Substitutions in a minibinder against an Aerococcaceae DUF3013 family protein

The target was a DUF3013 family protein from Aerococcaceae: MISKEGDEMKRQELLVHLKRMLETTYFHYEWQLYWEEAWPYIELKFQLVLLNQQIKPITVLFYDVERVKIVEGDYLYAAAVDYNKGIEIGEVNAIIHYLRQLLAGARVQFLESSSTDFSLSWNEQTFQQIRQGMKSSHRYNEQRLLFPKVE

Starting binder: MIADIRRYAPGEYLARIKDDDGIHYIFRGDAENIEGRLAAMVARFGSPEVEEALRENRRLARAQ

Predicted structure:
């Protein structure tokens, strides 16, 4: 039998898992998670407040790859999800872990330089190294999380 | 056909279109960027819903 405390992943749903990860991971910037029943994507937004008090919105998207057409340049990262198969817990965790690291690094850079020309980009090589590190150290959960139902 | 337009902040618009085959098109950007995207979709679909979204985008842009 699984103990009450050890069975936190019973539902195996993408939205629930994302919210839990975001609530248990420290981010220097405020985040918002958006989902609407009619639209097959989940949006994770951060509001970066720059030295000049300008707010820079950063968006990460999780979307149904078969039903949604996006412009990738609109996002820091867009995670394509197979609606019927879902996305591995390890993949989601790797995304959140890299995102925390990326945003923390951006803040340090922001504080150390005059940031009139601040930019932030997803480095795919770095992300893949994090993901592979989790796999090689057996910290990568291959169980899959499904999208919330859309009509 | 469903189409809507939303403004989160000055310069941050979201346009969403669901066509009759269930394919969703999602565009983000400033009002000028969204204008171009919606105009292309009007040309492609000829839909009153997309034309209305284009007009709404223009209205929101003038009001900001």
């Amino acid at each position: 039998m699984i103990s009450k405390e050890g069975d936190e992943m019973k539902r195996q749903e993408l939205l629930v898992h994302l919210k839990r990860m975001l609530e248990t991971t420290y981010f220097h910037y405020e985040w918002q998670l958006y989902w609407e029943e009619a639209w097959p994507y989940i949006e994770l937004k951060f509001q970066l407040v720059l030295l000049n008090q300008q707010i820079k919105p950063i968006t990460v998207l999780f979307y149904d790859v078969e039903r949604v057409k996006i412009v990738e340049g609109d996002y820091l990262y867009a995670a394509a999800v197979d609606y019927n198969k879902g996305i591995e817990i390890g993949e989601v965790n790797a995304i959140i872990h890299y995102l925390r690291q990326l945003l923390a690094g951006a803040r340090v850079q922001f504080l150390e330089s005059s940031s009139t020309d601040f930019s932030l980009s997803w480095n795919e090589q770095t992300f893949q190294q994090i993901r592979q590190g989790m796999k090689s150290s057996h910290r990568y959960n291959e169980q899959r999380l499904l999208f919330p139902k859309v009509e | 056909m469903i189409a809507d337009i939303r403004r989160y902040a000055p310069g941050e618009y979201l346009a969403r279109i669901k066509d009759d085959d269930g394919i969703h098109y999602i565009f983000r950007g400033d009002a000028e960027n969204i204008e171009g995207r919606l105009a292309a979709m009007v040309a492609r679909f000829g839909s009153p819903e997309v034309e209305e979204a284009l007009r709404e985008n223009r209205r929101l842009a003038r009001a900001q």

All structures and effects described here are predictions from a structural model and have not been verified by measurement.

The model predicted that Y25->F/F27->R greatly weakened the interface, so the starting binder remained the working design. In binder strand 3, Y25 had rested against target K69 and F27 against target V71. The mutant could not be placed reliably. Putting a charge against the nonpolar valine was plausibly more disruptive than removing a hydroxyl, although the substitutions were not separated.

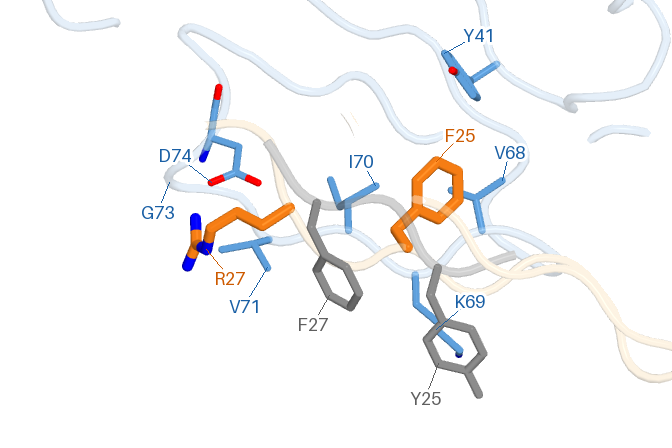
Y25->F/F27->R laid onto the earlier pose, with old side chains gray, new ones orange and target residues, including K69 and V71, blue. Only one of the repeated predictions is pictured each time, with dashes for its possible hydrogen bonds; the discussion ignores those that don't recur across predictions.

With E12->M/L14->R in place, predicted binding was much weaker than for the working design. In strand 2, E12 had formed a salt bridge with target K45 and touched target P57, whereas the uncharged methionine made no lasting contact. Binder position 14 only grazed target Y41 with either side chain. The salt bridge from binder R6 to target E36 also disappeared, suggesting that lost charge pairing contributed.

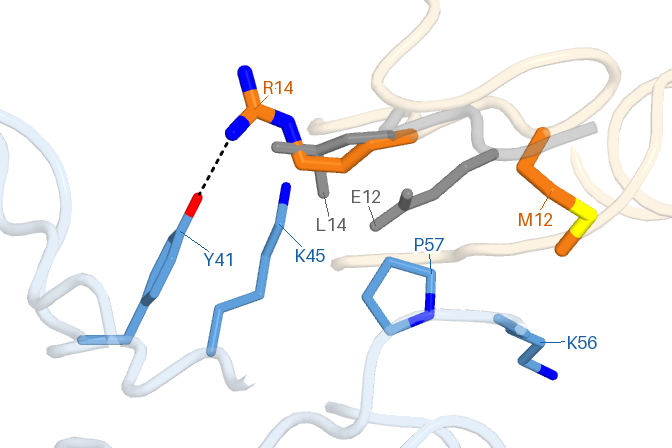
E12->M/L14->R near target Y41, K45 and P57.

Once K18->R/H24->V/Y25->R/R44->K was introduced, the modelled interaction strengthened, and this mutant became the working design. In strand 2, K18 had scarcely reached target W39, but arginine lay against it and hydrogen-bonded to the backbone of target A38. Binder I2 and D4 also gained contact with that tryptophan. In strand 3, V24 preserved the histidine's packing against target W39, P40 and V68 and its backbone pairing with target R67 and K69. Binder R25 stayed against target K69 despite their like charges. In helix 1, position 44 remained out of contact and R37 lost its contact with target V71. Fuller coverage of the tryptophan may explain the gain, but no single substitution could be credited.

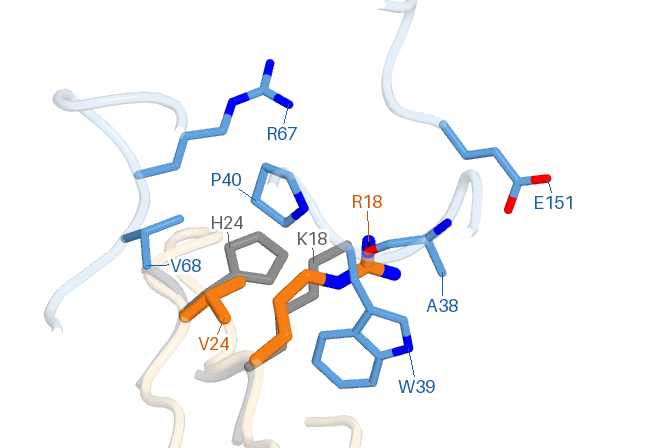
H24->V and K18->R near target A38, W39, P40 and V68.

For L14->F/R16->I/I17->G/I26->V, the computed verdict was a severely impaired binder, with no dependable binding position. In strand 2, R16 had formed a salt bridge with target E36, lain against target W39 and Y41, and hydrogen-bonded to the latter. Isoleucine could supply neither polar interaction. Binder L14 and I17 had been marginal contacts, although glycine may have destabilized the strand, and valine shortened the strand 3 side chain that had met target Y41 and V68.

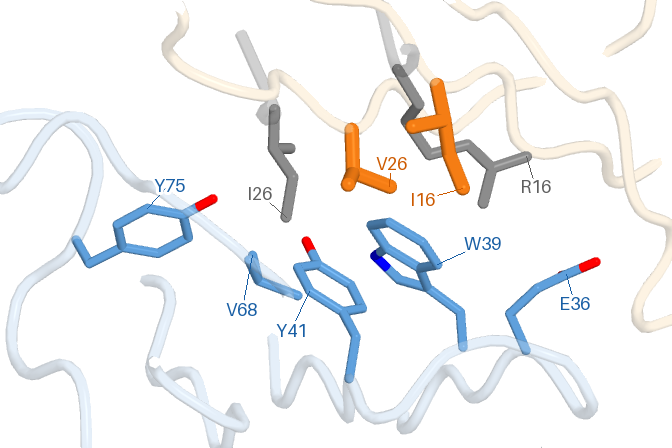
I26->V and R16->I near target E36, W39, Y41 and V68.

I2->K/R28->H gave a better predicted binder and was carried forward. In strand 3, histidine replaced the arginine's salt bridge to target E43 with a hydrogen bond and kept the contacts with target D74 and Y75. In strand 1, K2 touched target W39 as isoleucine had, though D4 no longer did. Binder R6 and Y8 now reached target Y34, and Y8 hydrogen-bonded to target E43. The shorter residue at position 28 may have made room for strand 1 to settle onto the target.

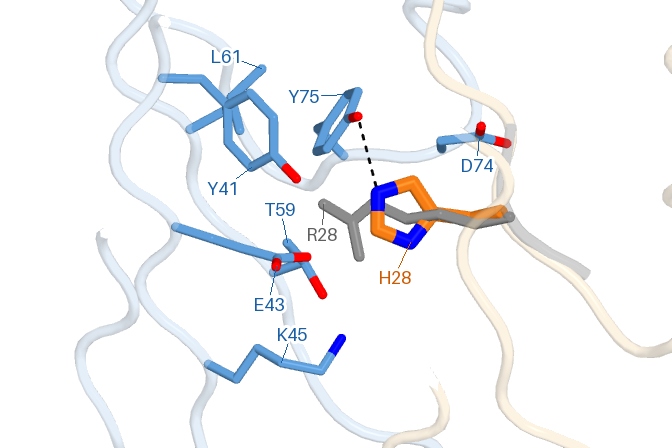
R28->H near target E43, K45, D74 and Y75.

According to the model, G22->Y/H28->E weakened the interface severely and left no reliable complex. Both positions lay in strand 3, where G22 had only brushed target R67. Glutamate at position 28 would have faced the acidic target residues E43 and D74, making repulsion a likely cause, though a bulky replacement for glycine could also have strained the backbone.

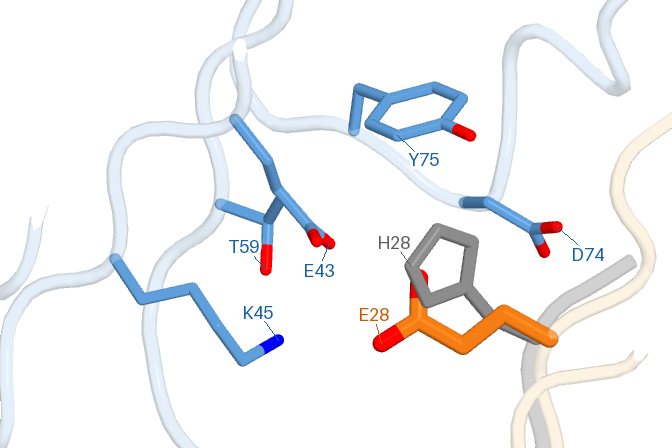
H28->E laid onto the earlier pose, near target E43, D74 and Y75.

With E12->K/R25->Y in place, computed binding fell far below that of the working design. The restored tyrosine touched target K69, as arginine had. Lysine at position 12, however, lost the contacts with target K45 and P57, and binder R6 and Y8 withdrew from target Y34. As with methionine earlier, the result suggested that the target lysine called for an acidic partner.

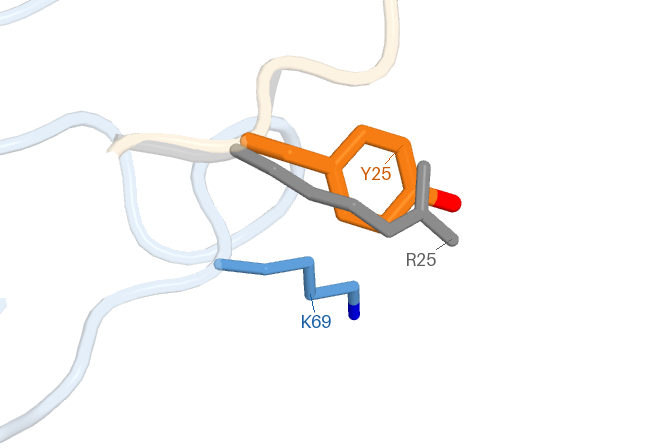
R25->Y beside target K69.

Once R18->L/I26->Q was introduced, the predicted interaction weakened sharply, and the binder's placement became uncertain. Binder I26 had nestled among target Y41, L61, V68 and I70, a hydrophobic patch poorly suited to a polar amide. Leucine at position 18 also could not reproduce the arginine's hydrogen bond to the backbone of target A38.

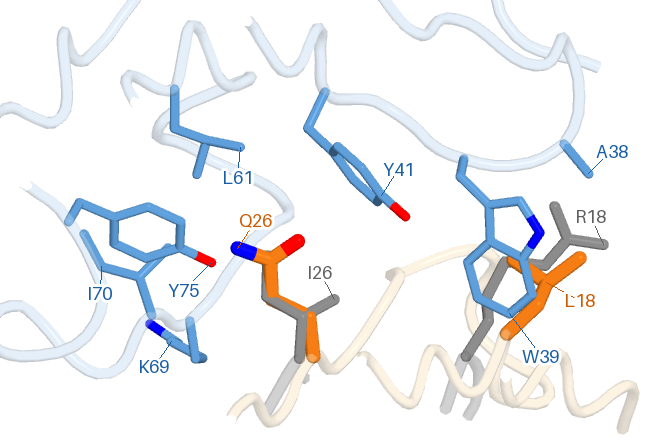
R18->L/I26->Q laid onto the earlier pose, near target A38, W39, Y41, L61 and I70.

The D4->E/D30->P mutant was predicted to be an improved binder and became the working design. In strand 1, D4 had hardly touched target W39, whereas glutamate, one methylene longer, packed against it. Loop position 30 made no steady contact before or after. The longer reach, a loop stiffened by proline, or both may have helped.

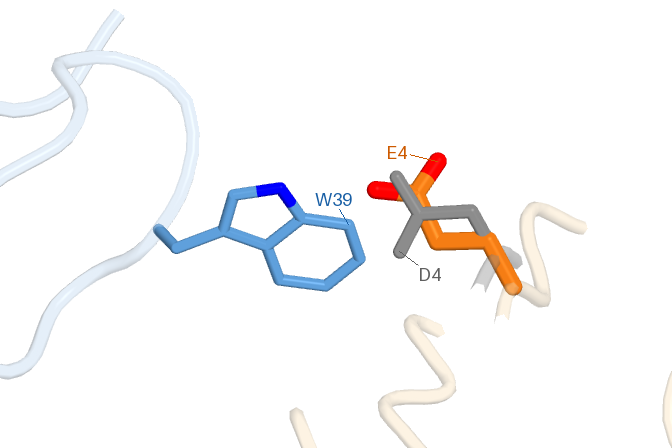
D4->E beside target W39.

R16->F/R37->V gave a far worse binder in the model, which found no convincing bound arrangement. Phenylalanine might have lain against target W39, but it could not replace the arginine's salt bridge to target E36 or hydrogen bond to target Y41. In helix 1, R37 had again been touching target V71, which a short valine was unlikely to reach.

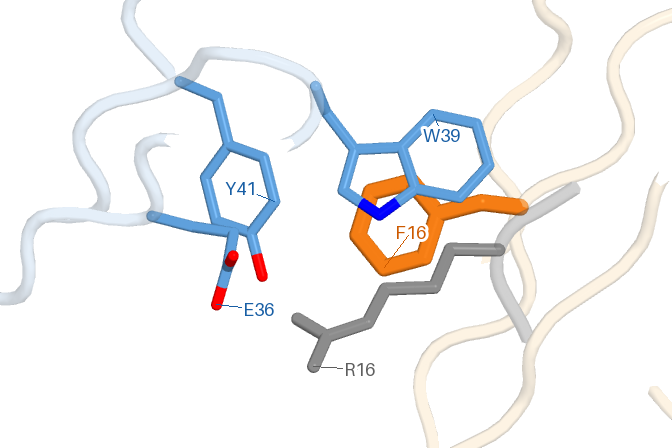
R16->F near target E36, W39 and Y41.

The model indicated that I17->K/R18->V greatly weakened the interface, and the mutant could not be positioned with confidence. Valine lacked the length and hydrogen-bond donors with which binder R18 had engaged target A38 and W39. Its strand 2 neighbour I17 had little target contact, so lysine there may instead have disturbed the binder's own fold.

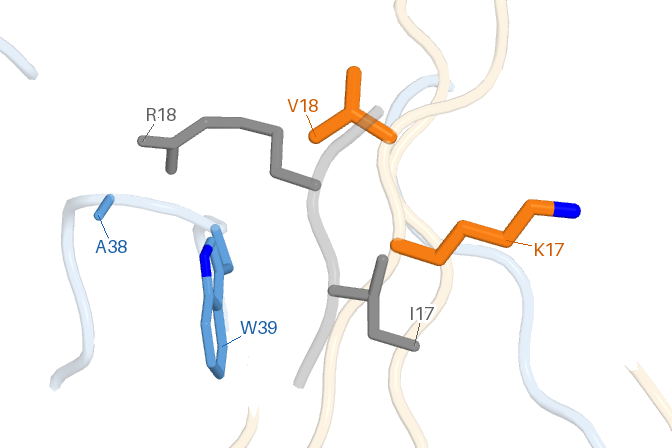
I17->K/R18->V near target A38 and W39.

With E4->L/L14->E/R16->Y/V24->I in place, binding was expected to be much weaker, and the binder adopted a different pose. L4 and Y16 made no lasting contacts. Binder E14 paired with target K19 but lay near the like-charged target E23, while I24 met target L15 and W35. These contacts apparently did not compensate for losing the original strand pairing and the cluster around target W39 and Y41.

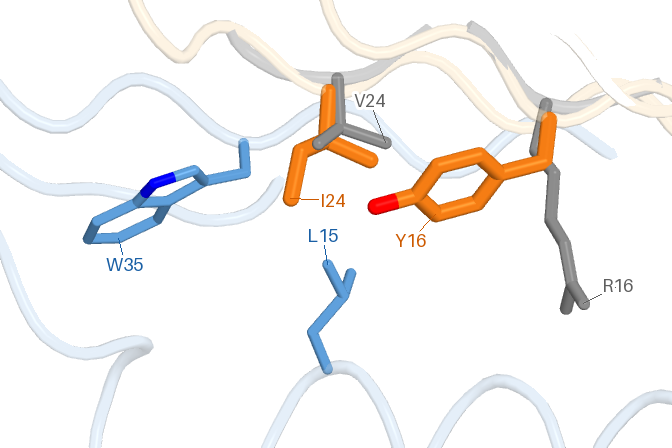
V24->I and R16->Y with target L15 and W35, the old binder laid onto the new pose.

Once Y8->I/R37->L was introduced, the computed interaction became far weaker. In strand 1, Y8 had lain against target Y34 and K45 and hydrogen-bonded to target E43. Isoleucine, lacking both ring and hydroxyl, kept none of these contacts, and leucine at position 37 did not hold target V71. Binder R6, E12 and I26 also lost some packing, suggesting a wider loosening.

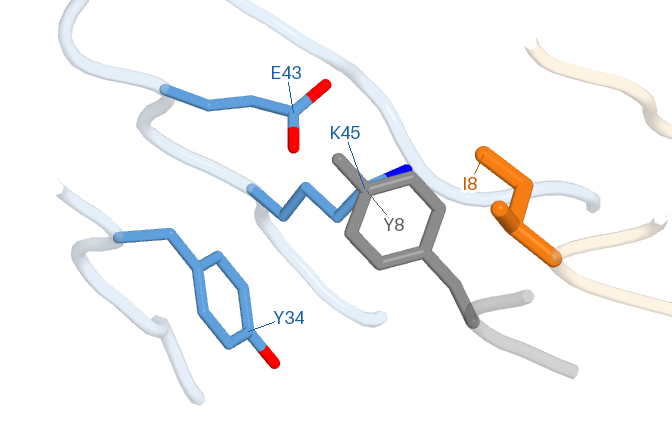
Y8->I near target Y34, E43 and K45.

For I23->W/H28->K, the predicted verdict was a greatly impaired binder. In strand 3, tryptophan extended a contact with target K69 across target E66, R67 and V68. Binder H28 had by then been hydrogen-bonding to target K45, and lysine instead formed a salt bridge with target E43 and a hydrogen bond with target T59. However, binder R6 and Y8 both left target Y34, and R6 lost its salt bridge to target E36. These strand 1 losses may have outweighed the gains.

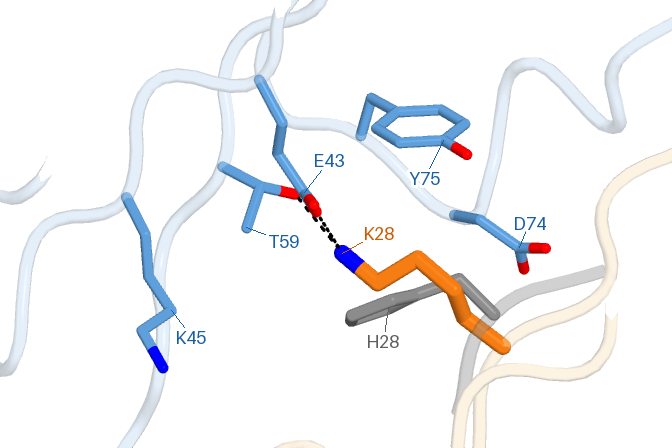
H28->K near target E43, K45, T59 and D74.

R18->K/V24->F/H28->R/R37->H gave a much worse predicted binder. K18 still touched target W39 but lost the hydrogen bond to target A38, F24 retained the backbone pairing, and H37 only skimmed target V71. R28 regained its salt bridge with target E43, while binder R6 and Y8 parted from target Y34 and E12 lost its salt bridge to target K45. The losses were too dispersed to assign to one substitution.

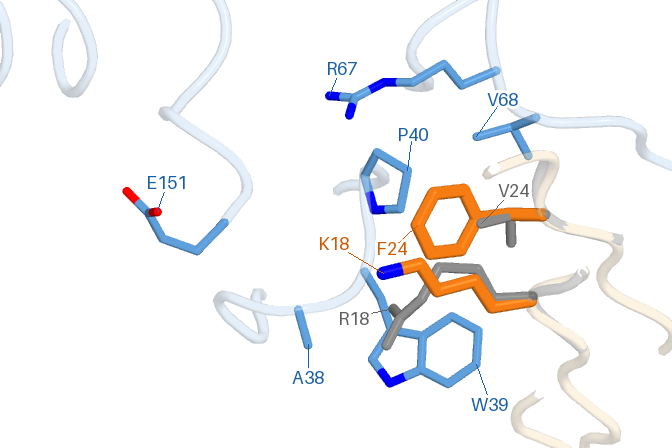
V24->F and R18->K near target A38, W39, P40 and V68.

In the model, L14->V/H28->R weakened the interface greatly. Binder L14 had come to rest against target Y41, and the shorter valine lost this contact. R28 again paired with target E43, while binder Y8 lost its hydrogen bond to that glutamate and, along with R6, its contact with target Y34. This was consistent with a long cation at position 28 competing with Y8.

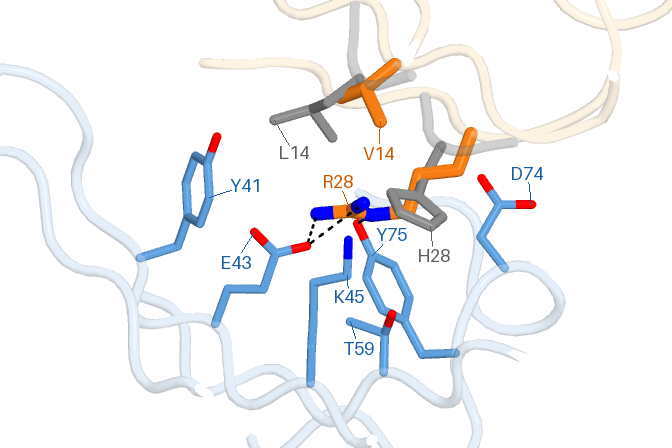
L14->V/H28->R near target Y41, E43, D74 and Y75.

With R18->K/V24->H/H28->R/N57->H in place, modelled binding was far weaker than for the working design. H24 kept the valine's contacts, and position 57 in helix 2 made no steady ones. K18 lacked the hydrogen bond to target A38, and R28 paired with target E43 but sat near the positive target K45. Binder K2 and E4 left target W39 and R6 left target Y34, again suggesting a loosened strand 1.

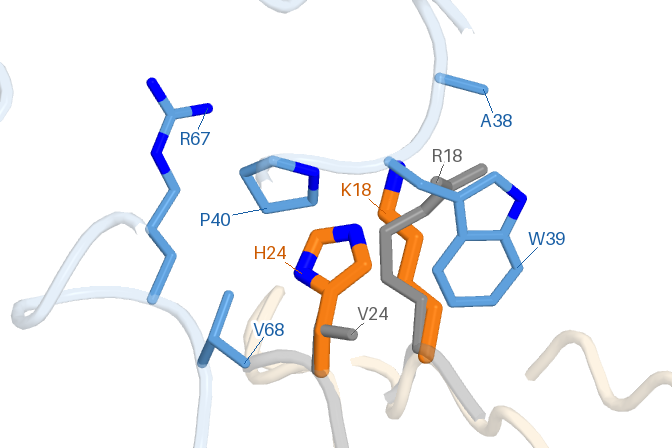
V24->H and R18->K near target A38, W39, P40 and V68.

The best design overall carried I2->K/D4->E/K18->R/H24->V/Y25->R/R28->H/D30->P/R44->K. It had a confidently modelled interface and was predicted to bind far better than the starting binder.

Final sequence: MKAEIRRYAPGEYLARIRDDDGIVRIFHGPAENIEGRLAAMVAKFGSPEVEEALRENRRLARAQ

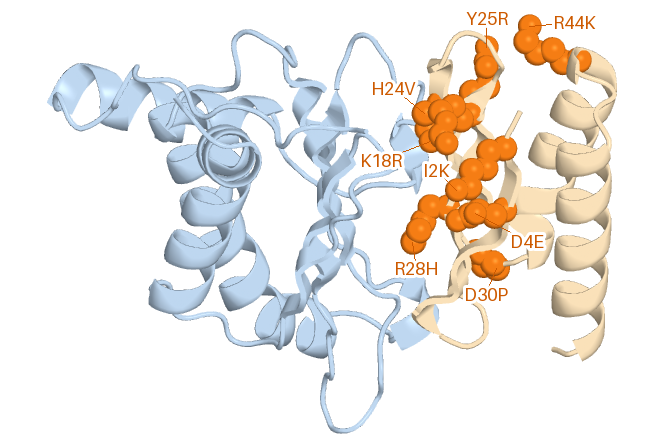
The final complex, with the target pale blue, the binder pale orange and side chains that differ from the start as orange spheres.

Overall, the predictions favored a binder whose strand 3 paired with the backbone of target R67 and K69 through positions 24 and 26, with nonpolar V24, I26 and F27 covering the surface around target V68 and V71. They favored arginines at binder positions 16 and 18, which could lie against target W39 while making polar bonds nearby, supported by long side chains at positions 2 and 4 and by L14 on target Y41. They also favored an acid at position 12 for target K45, R6 for target E36, Y8 for target Y34 and E43, a long R37 reaching target V71, and a compact histidine at position 28.

The predictions disfavored mutants that removed the charge pairs at positions 12 and 16, placed polar residues at 26 or 27, shortened R18, or replaced H28 with glutamate, lysine or arginine, even when a new salt bridge formed. Because every mutant combined substitutions, these preferences for individual positions remained inferences.